# Shaping a minibinder for a TetR-family regulator

A lone tryptophan, the only one in the target sequence, lay at the edge of a nonpolar patch flanked by aspartates and lysines. This was the binding site on a putative TetR-family transcriptional regulator from Carnobacteriaceae.

The target, possibly one domain of the full protein: MARKKTILKSQILETAYQVVKTEGFEGFTARNIAKKMDCSTQPIYLEFKNMDDLKQELVVKIKNYIDETIYTKERTEDPLLNMCLNYVYFAKEEPVFFKALFFESQLDTDQMHDISLDKMIEVFKQNEGTKDLSKAEKMKLFKNIWITVHGTAVLIAQGFLKFHEKDVTDYINQVLVQHVPNYTA

The starting minibinder, 88 residues long: SDEEEFTPEEVEELLDQLADISSRRFARLVLFMADDDDADEYLRQLRDLEEDEDATDDDRRRLQRRIARRLLGDNPDRLQAARDFYNF

A model of the two together, with the target as the first chain:
Amino acid sequence: MARKKTILKSQILETAYQVVKTEGFEGFTARNIAKKMDCSTQPIYLEFKNMDDLKQELVVKIKNYIDETIYTKERTEDPLLNMCLNYVYFAKEEPVFFKALFFESQLDTDQMHDISLDKMIEVFKQNEGTKDLSKAEKMKLFKNIWITVHGTAVLIAQGFLKFHEKDVTDYINQVLVQHVPNYTA
Amino acid sequence: SDEEEFTPEEVEELLDQLADISSRRFARLVLFMADDDDADEYLRQLRDLEEDEDATDDDRRRLQRRIARRLLGDNPDRLQAARDFYNF
Repeated sequence: MARKKTILKSQILETAYQVVKTEGFEGFTARNIAKKMDCSTQPIYLEFKNMDDLKQELVVKIKNYIDETIYTKERTEDPLLNMCLNYVYFAKEEPVFFKALFFESQLDTDQMHDISLDKMIEVFKQNEGTKDLSKAEKMKLFKNIWITVHGTAVLIAQGFLKFHEKDVTDYINQVLVQHVPNYTA
Repeated sequence: SDEEEFTPEEVEELLDQLADISSRRFARLVLFMADDDDADEYLRQLRDLEEDEDATDDDRRRLQRRIARRLLGDNPDRLQAARDFYNF
């Protein structure tokens, strides 16, 4: 009884997560999740008050994924380059999930700020070219990098741009040279 | 070098805008803008108000506006940074 109940709750959450990754938030319904689990919707509502309750726990799981994929993964020795590359590669490798998070956004504006601003400002504080920038200069730099990298990621996720690995790195280096004081690629 | 000057009316408008954002988003502004000791105190005040069952949204708005005024003052760099924060 208790063990079966615990497994079922974690299975519901994992199934919901996979639905969003593969079908986007349009697939995030009790009916579709129950269908994937070969059960009725009743077990979902026994474990969660409503779909918003399930979504709030799902958001925690999504934030952990974003942190590991964009902000922690080391592709180079340059943390600023890493964050930009990881962002673009997320869009390239998981376009449905990317579009679910950033186009179909069931996350509010505050949650989008959580994903991006704090992590990039921390990188700026540790980077020689950015650490001594004023607050207005850091905020402007964040905005310019994010808009450019996000726009690139959107075009890749939509299939309008197709980049080979070297081309992505070269492009991102050009973006950083253009915006970051004294940046050398 | 494209710094903008803020009129008194623009400062008051920005303060009203910052008072209206969520407490979570405002806490991130505090973390970005405040010196370490001031940040801890402001975050404590925000947390205490959020945990107060009797607090109203007007209470939250007034606290956020007061903290924003102290963070920004008349400093053009801080005002520009906060406006960019709000608009993004």

All structures and binding effects described here were computed, and only experiments could confirm them.

At the start, the binder's helix 2 offered arginines to the target's Asp110, Asp114 and Asp118, and set Phe32 against Ile121, Lys135 and Met139. Binder helix 5 ran along the target from Ser134 to Lys143, and the terminal Phe88 reached the tryptophan, Trp146. Throughout, residues numbered above 100 belong to the target and the rest to the binder. Each design was made from, and compared with, the best one so far, called the incumbent.

## Helix 2 and the aromatic end of the chain

The edit L31R was expected to enhance affinity. In helix 2, Leu31 had made no lasting contact with the target, whereas Arg31 just reached Asp118. A positive charge near this acidic surface was plausibly useful, although so light a contact was thin evidence. The design became the incumbent.

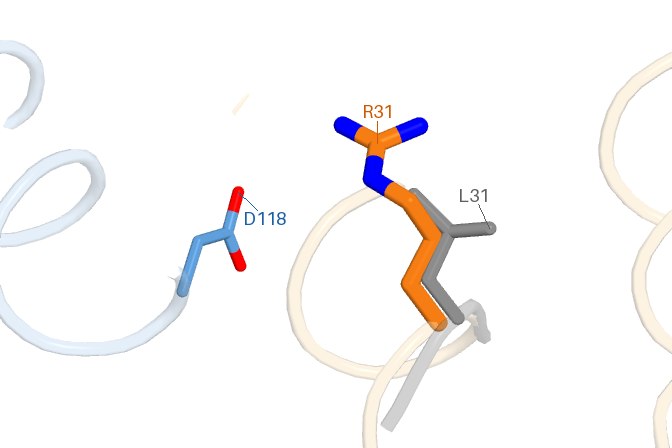
L31R near target Asp118, with the old side chain in gray, the new one in orange and the target in blue. These views use one predicted model apiece and draw its polar contacts as dashes; some don't hold up in repeat predictions, and the text doesn't count them.

With S22A+D84S+F85Y+F88Y, the modelled interaction got much weaker. Loop position 22 grazed Asp110 as before, but Ser84 lacked the salt bridge from Asp84 to Lys143. Tyr85 kept Leu117 and lost Met139, while Tyr88 lost Lys143, Trp146 and Ile147. The added hydroxyls may have suited these largely nonpolar contacts poorly, but their effect could not be separated from that of the missing charge. None of the edits was kept.

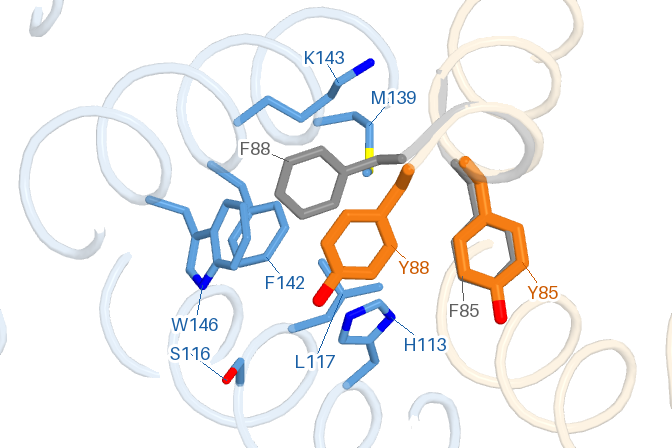
F88Y and F85Y among target residues including Leu117, Met139, Lys143 and Trp146.

F85V was predicted to be harmful. From helix 5, Phe85 had spanned Leu117 and Met139, whereas valine reached only Met139. Phe88 also came away from Lys143 and Ile147, and new packing between Arg25 and Asp110 did not compensate. The short, branched side chain was probably unable to bridge the patch, and Phe85 stayed.

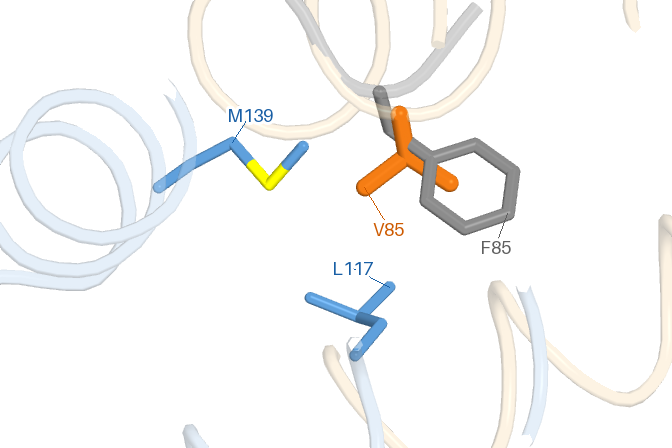
F85V beside target Leu117 and Met139.

The combination D77E+Q80L+A81M+F85D was expected to reduce affinity sharply. In the incumbent, Asp77 hydrogen-bonded to Ser134 and the backbone of Lys135 and Ala136, while Gln80 and Ala81 lay against Ala136. The variant could not be placed reliably, so its contacts were unknown. Crowding at position 81, a charge facing the nonpolar patch at 85 and altered reach at 77 were all possible causes. The design was discarded.

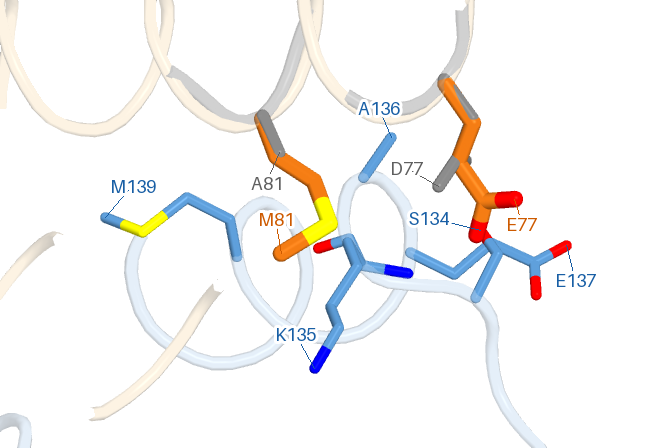
D77E and A81M laid onto the incumbent's pose, near target Ser134, Lys135 and Ala136.

S22N+F32M+F85N+F88L was predicted to be very harmful. Along with the loop edit near Asp110, it removed the rings that had covered the target from Ile121 across Met139 to Trp146. No dependable binding geometry emerged. Losing so much broad, nonpolar surface was a likely explanation, though no single edit could be blamed. The incumbent stood.

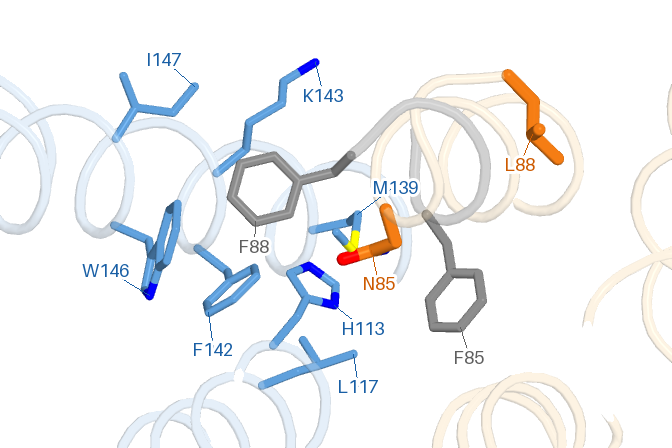
F88L and F85N superimposed on the incumbent's pose, with target Leu117, Met139, Phe142 and Trp146.

## The middle of helix 2

The modelled interaction got weaker with F32L. Phe32 had rested on Ile121, Lys135 and Met139 and made a backbone hydrogen bond to Lys135. Leucine instead met Leu117 and Ile121, and the binder shifted. Its arginines gained contacts around Asp110, but Arg28 lost its packing on Asp114, and Asp77 its hydrogen bonds to Ser134 and Lys135. In this sequence, the ring apparently helped hold both helices in register. The edit was set aside.

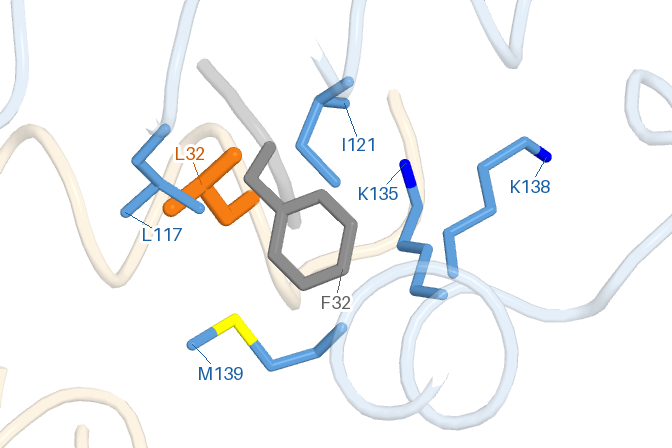
F32L among target Leu117, Ile121, Lys135 and Met139.

R31Q was expected to reduce affinity. The neutral glutamine brushed Lys125 instead of Asp118, and both Phe85 and Phe88 lost Met139, despite gains elsewhere around Asp110. Since arginine had now outperformed both leucine and glutamine, its charge seemed to matter more than polarity alone. Arg31 was retained.

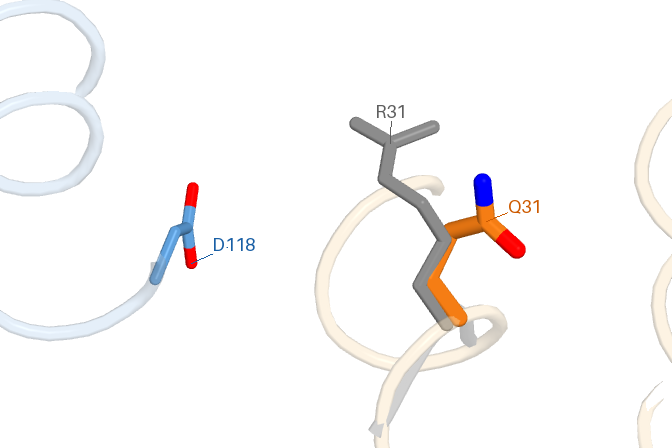
R31Q shown with target Asp118.

## Near the starts of helices 5 and 2

D77A made the modelled interaction far weaker. Alanine could not reproduce the hydrogen bonds from Asp77 to Ser134, Lys135 and Ala136, and the binder no longer had a well-defined placement. Lys135 and Ala136 began a target helix, and the first turn of a helix exposes backbone NH groups that a carboxylate can cap. This single edit suggested that such a cap anchored the interface, and Asp77 remained.

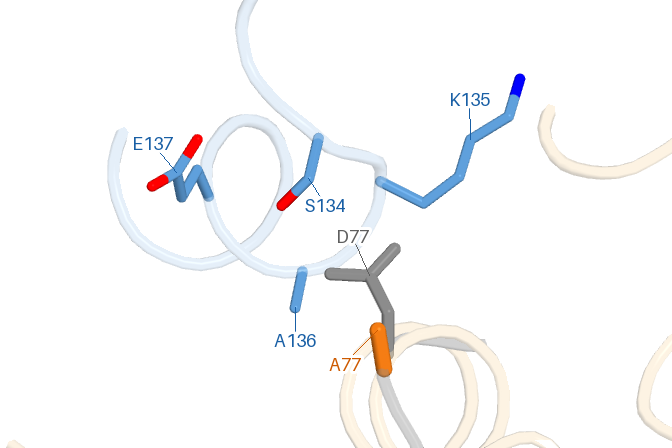
D77A laid onto the incumbent's pose beside target Ser134, Lys135, Ala136 and Glu137.

R24S was predicted to be harmless, with no real gain either. Arg24 in helix 2 had formed a salt bridge with Asp108 and leaned on Gln111, while serine only skimmed Asp114. Neighbouring Arg25 picked up packing on Asp110. The salt bridge may have been worth little, as is common at the wet rim of an interface. The incumbent was unchanged.

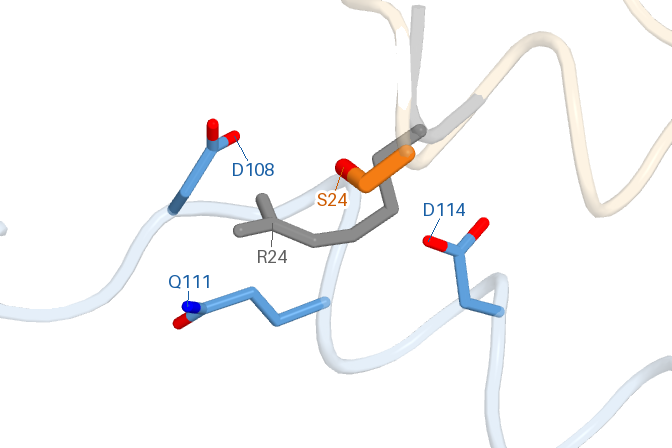
R24S near target Asp108, Gln111 and Asp114.

With R78H, the modelled interaction got stronger. Arg78 in helix 5 had scarcely met Lys135, but histidine settled against it. A compact, mostly neutral ring could plausibly lie along the lysine without the repulsion between like charges. This design, carrying Arg31 and His78, became the incumbent.

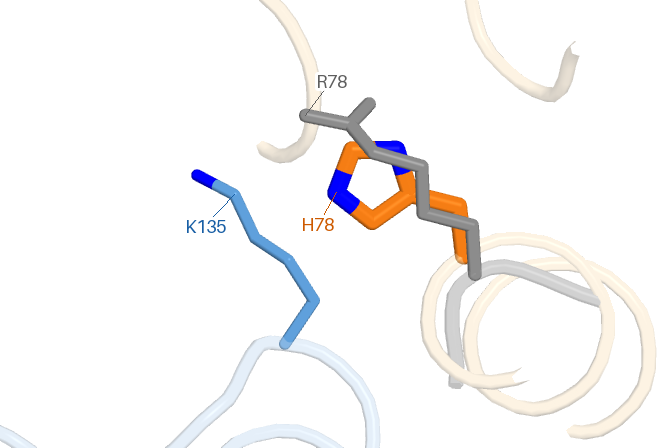
R78H beside target Lys135.

## Across the acidic helix and the nonpolar patch

R24Y+R31Q+D84L+F88Y was expected to reduce affinity. It removed the salt bridges from Arg24 to Asp108, from Asp84 to Lys143, and from Arg31 to Asp118, a pair that had closed up in the new incumbent. Leu84 found packing on Met139, Lys140 and Lys143. Tyr88 hydrogen-bonded to the backbone of His113 but left Trp146 and Ile147. The added contacts apparently failed to repay these combined losses, and the design was dropped.

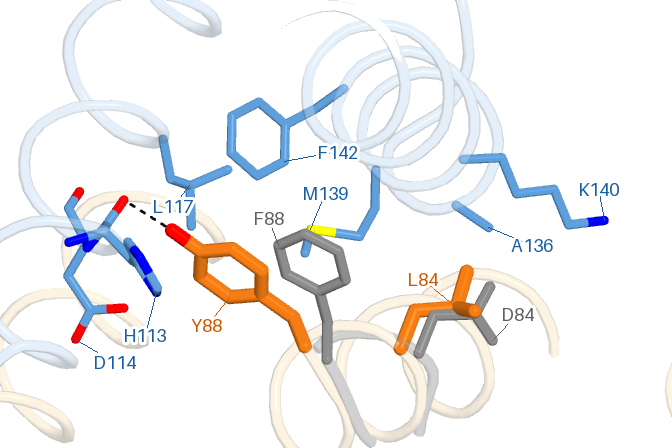
F88Y and D84L with target residues including His113, Met139, Lys140 and Phe142.

L15I+R28T+F32L+M33V was predicted to be helpful. Position 15 in helix 1 made no stable target contact in either form. Thr28 gave up the arginine's salt bridge to Asp114 and hydrogen bond to Asp110, but fitted against Asp114, Leu117 and Asp118 and hydrogen-bonded to Asp118. Leu32 held Ile121 and Met139 while losing Lys135, which Val33 only grazed. Elsewhere, new salt bridges joined Arg25 to Asp114 and Asp36 to Lys125.

Threonine, with both a methyl and a hydroxyl, may have suited this mixed surface, but no design isolated it. F32L had been unfavorable alone, so its effect either depended on its neighbours or was outweighed here. All four edits passed into the new incumbent.

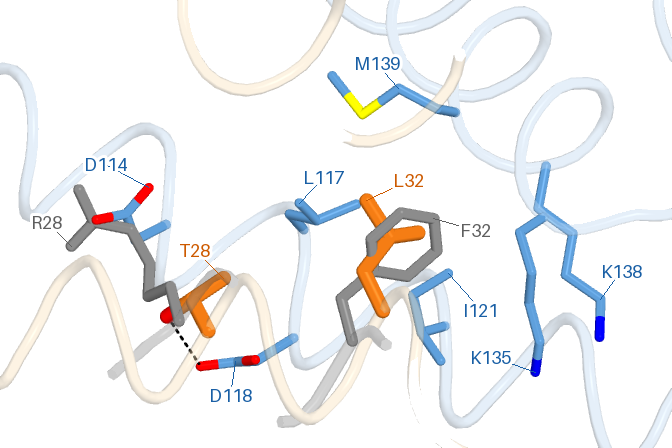
R28T and F32L facing target Asp114, Leu117, Asp118, Ile121 and Met139.

R24D left the expected affinity about the same. Aspartate lost the salt bridge to Asp108 and kept only a glancing contact with Gln111. Neither removing nor reversing the charge had mattered much, which suggested that position 24 contributed little. Arg24 stayed in place.

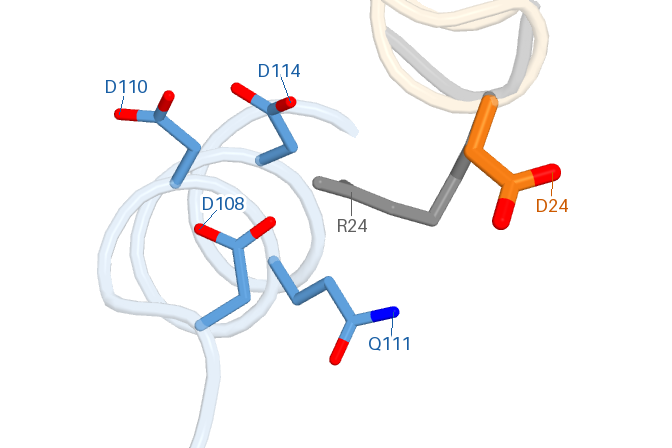
R24D near target Asp108, Asp110, Gln111 and Asp114.

## The aspartates of helix 5

The modelled interaction became much weaker with V33L+D77E+D84L+F85W. Glu77 still hydrogen-bonded to Ser134 but no longer to the backbone of Lys135 and Ala136, as though its extra methylene had carried the carboxylate too far. Leu84 lost the salt bridge to Lys143. Leu33 packed against Lys135, and Trp85 kept Leu117 and Met139 while adding a hydrogen bond to Asp114, yet Thr28 came away from Leu117 and Asp118. Any of these losses could have contributed, and the edits were rejected.

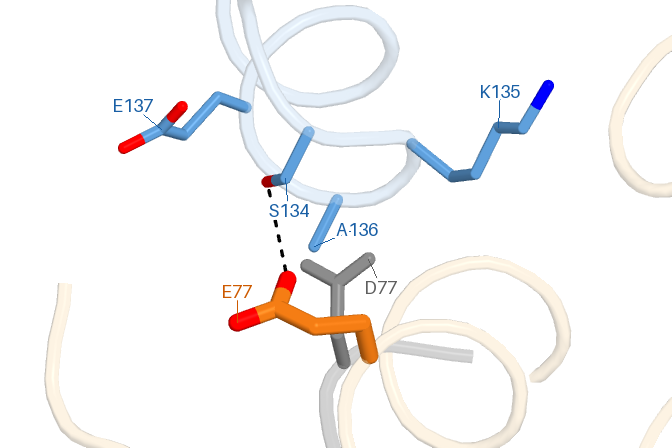
D77E beside target Ser134, Lys135, Ala136 and Glu137.

R25Q+V33L+D77N+D84P was predicted to be severely harmful. The charges that had paired Arg25 with Asp114 and Asp84 with Lys143 were gone, and the complex was too uncertain for new contacts to be read. Neutral asparagine would probably cap the target helix less well than aspartate, and proline could have distorted binder helix 5. The incumbent was kept.

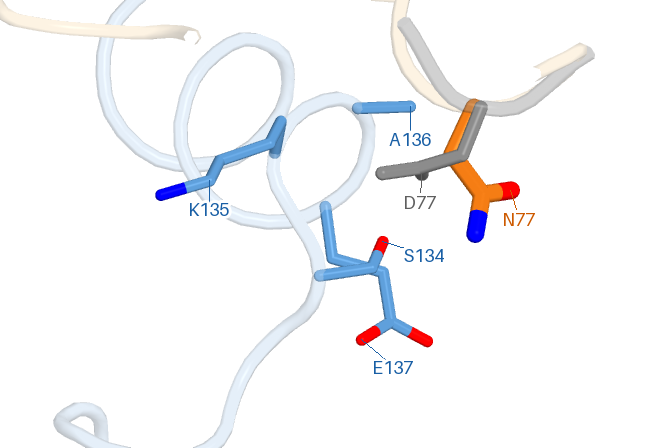
D77N superimposed on the incumbent's pose, near target Ser134, Lys135 and Ala136.

## Behind the contact surface

L79I was expected to make little difference to affinity. Although position 79 belonged to helix 5, neither side chain engaged the target steadily. A backbone hydrogen bond appeared between Ala34 and Lys135 without evident benefit, and the edit was not adopted.

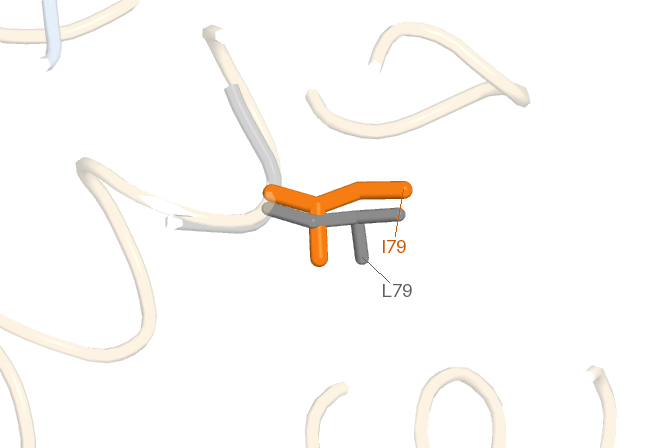
L79I in the binder, with no target residue close enough to draw.

I67L was predicted to be harmless but no improvement. This helix 4 position had no persistent target contact before or after, and the binder presumably accommodated either nonpolar isomer. Ile67 was retained.

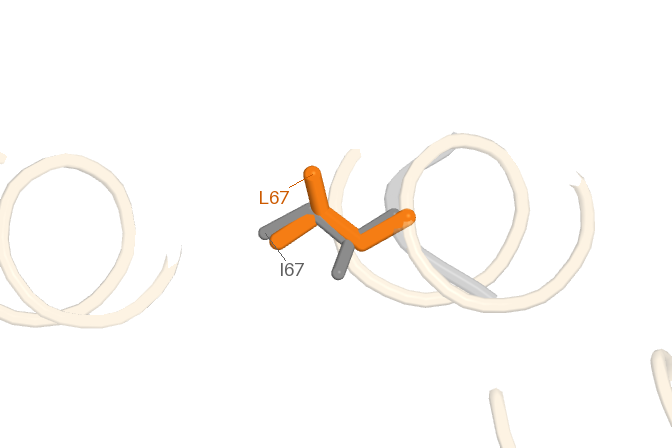
I67L in the binder, with no target residue near enough to show.

## What the target asked of a binder

The best design overall was L15I+R28T+L31R+F32L+M33V+R78H, whose modelled interaction was far stronger than that of the start, with a confidently predicted interface.

Its sequence: SDEEEFTPEEVEELIDQLADISSRRFATLVRLVADDDDADEYLRQLRDLEEDEDATDDDRRRLQRRIARRLLGDNPDHLQAARDFYNF

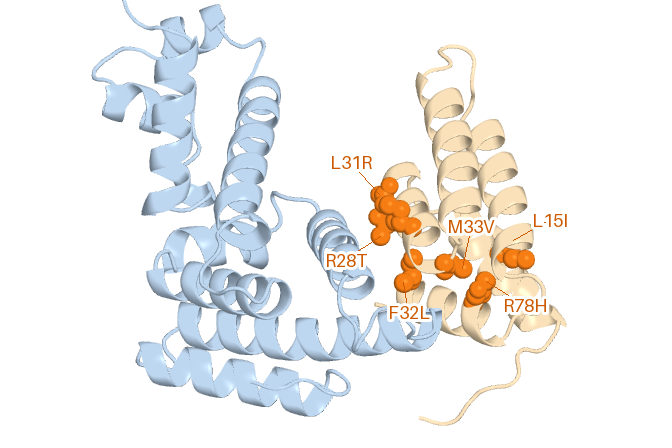
The whole final complex, with the target in pale blue, the binder in pale orange and side chains that differ from the start as orange spheres.

The predictions favored an aspartate at binder position 77, hydrogen-bonded to target Ser134 and the backbone of Lys135 and Ala136. They also favored phenylalanine at 85, spanning Leu117 and Met139, and at 88, reaching Trp146 and Ile147, with Asp84 paired to Lys143. The evidence for positions 84 and 88 came only from combined edits.

Around this core, the preferred residues were histidine at 78 against Lys135 and arginine at 31 near Asp118. Position 32 supplied nonpolar packing on Ile121 and Met139, with leucine succeeding only in the set that included Thr28. Positions 24, 67 and 79 tolerated the edits tried.

The predictions argued against replacing Asp77, even with its close relatives, although glutamate and asparagine were tested only alongside other edits. They likewise discouraged shrinking Phe85, neutralizing Arg31, and combinations that gave up the Asp84 salt bridge or drew position 88 away from the target's tryptophan.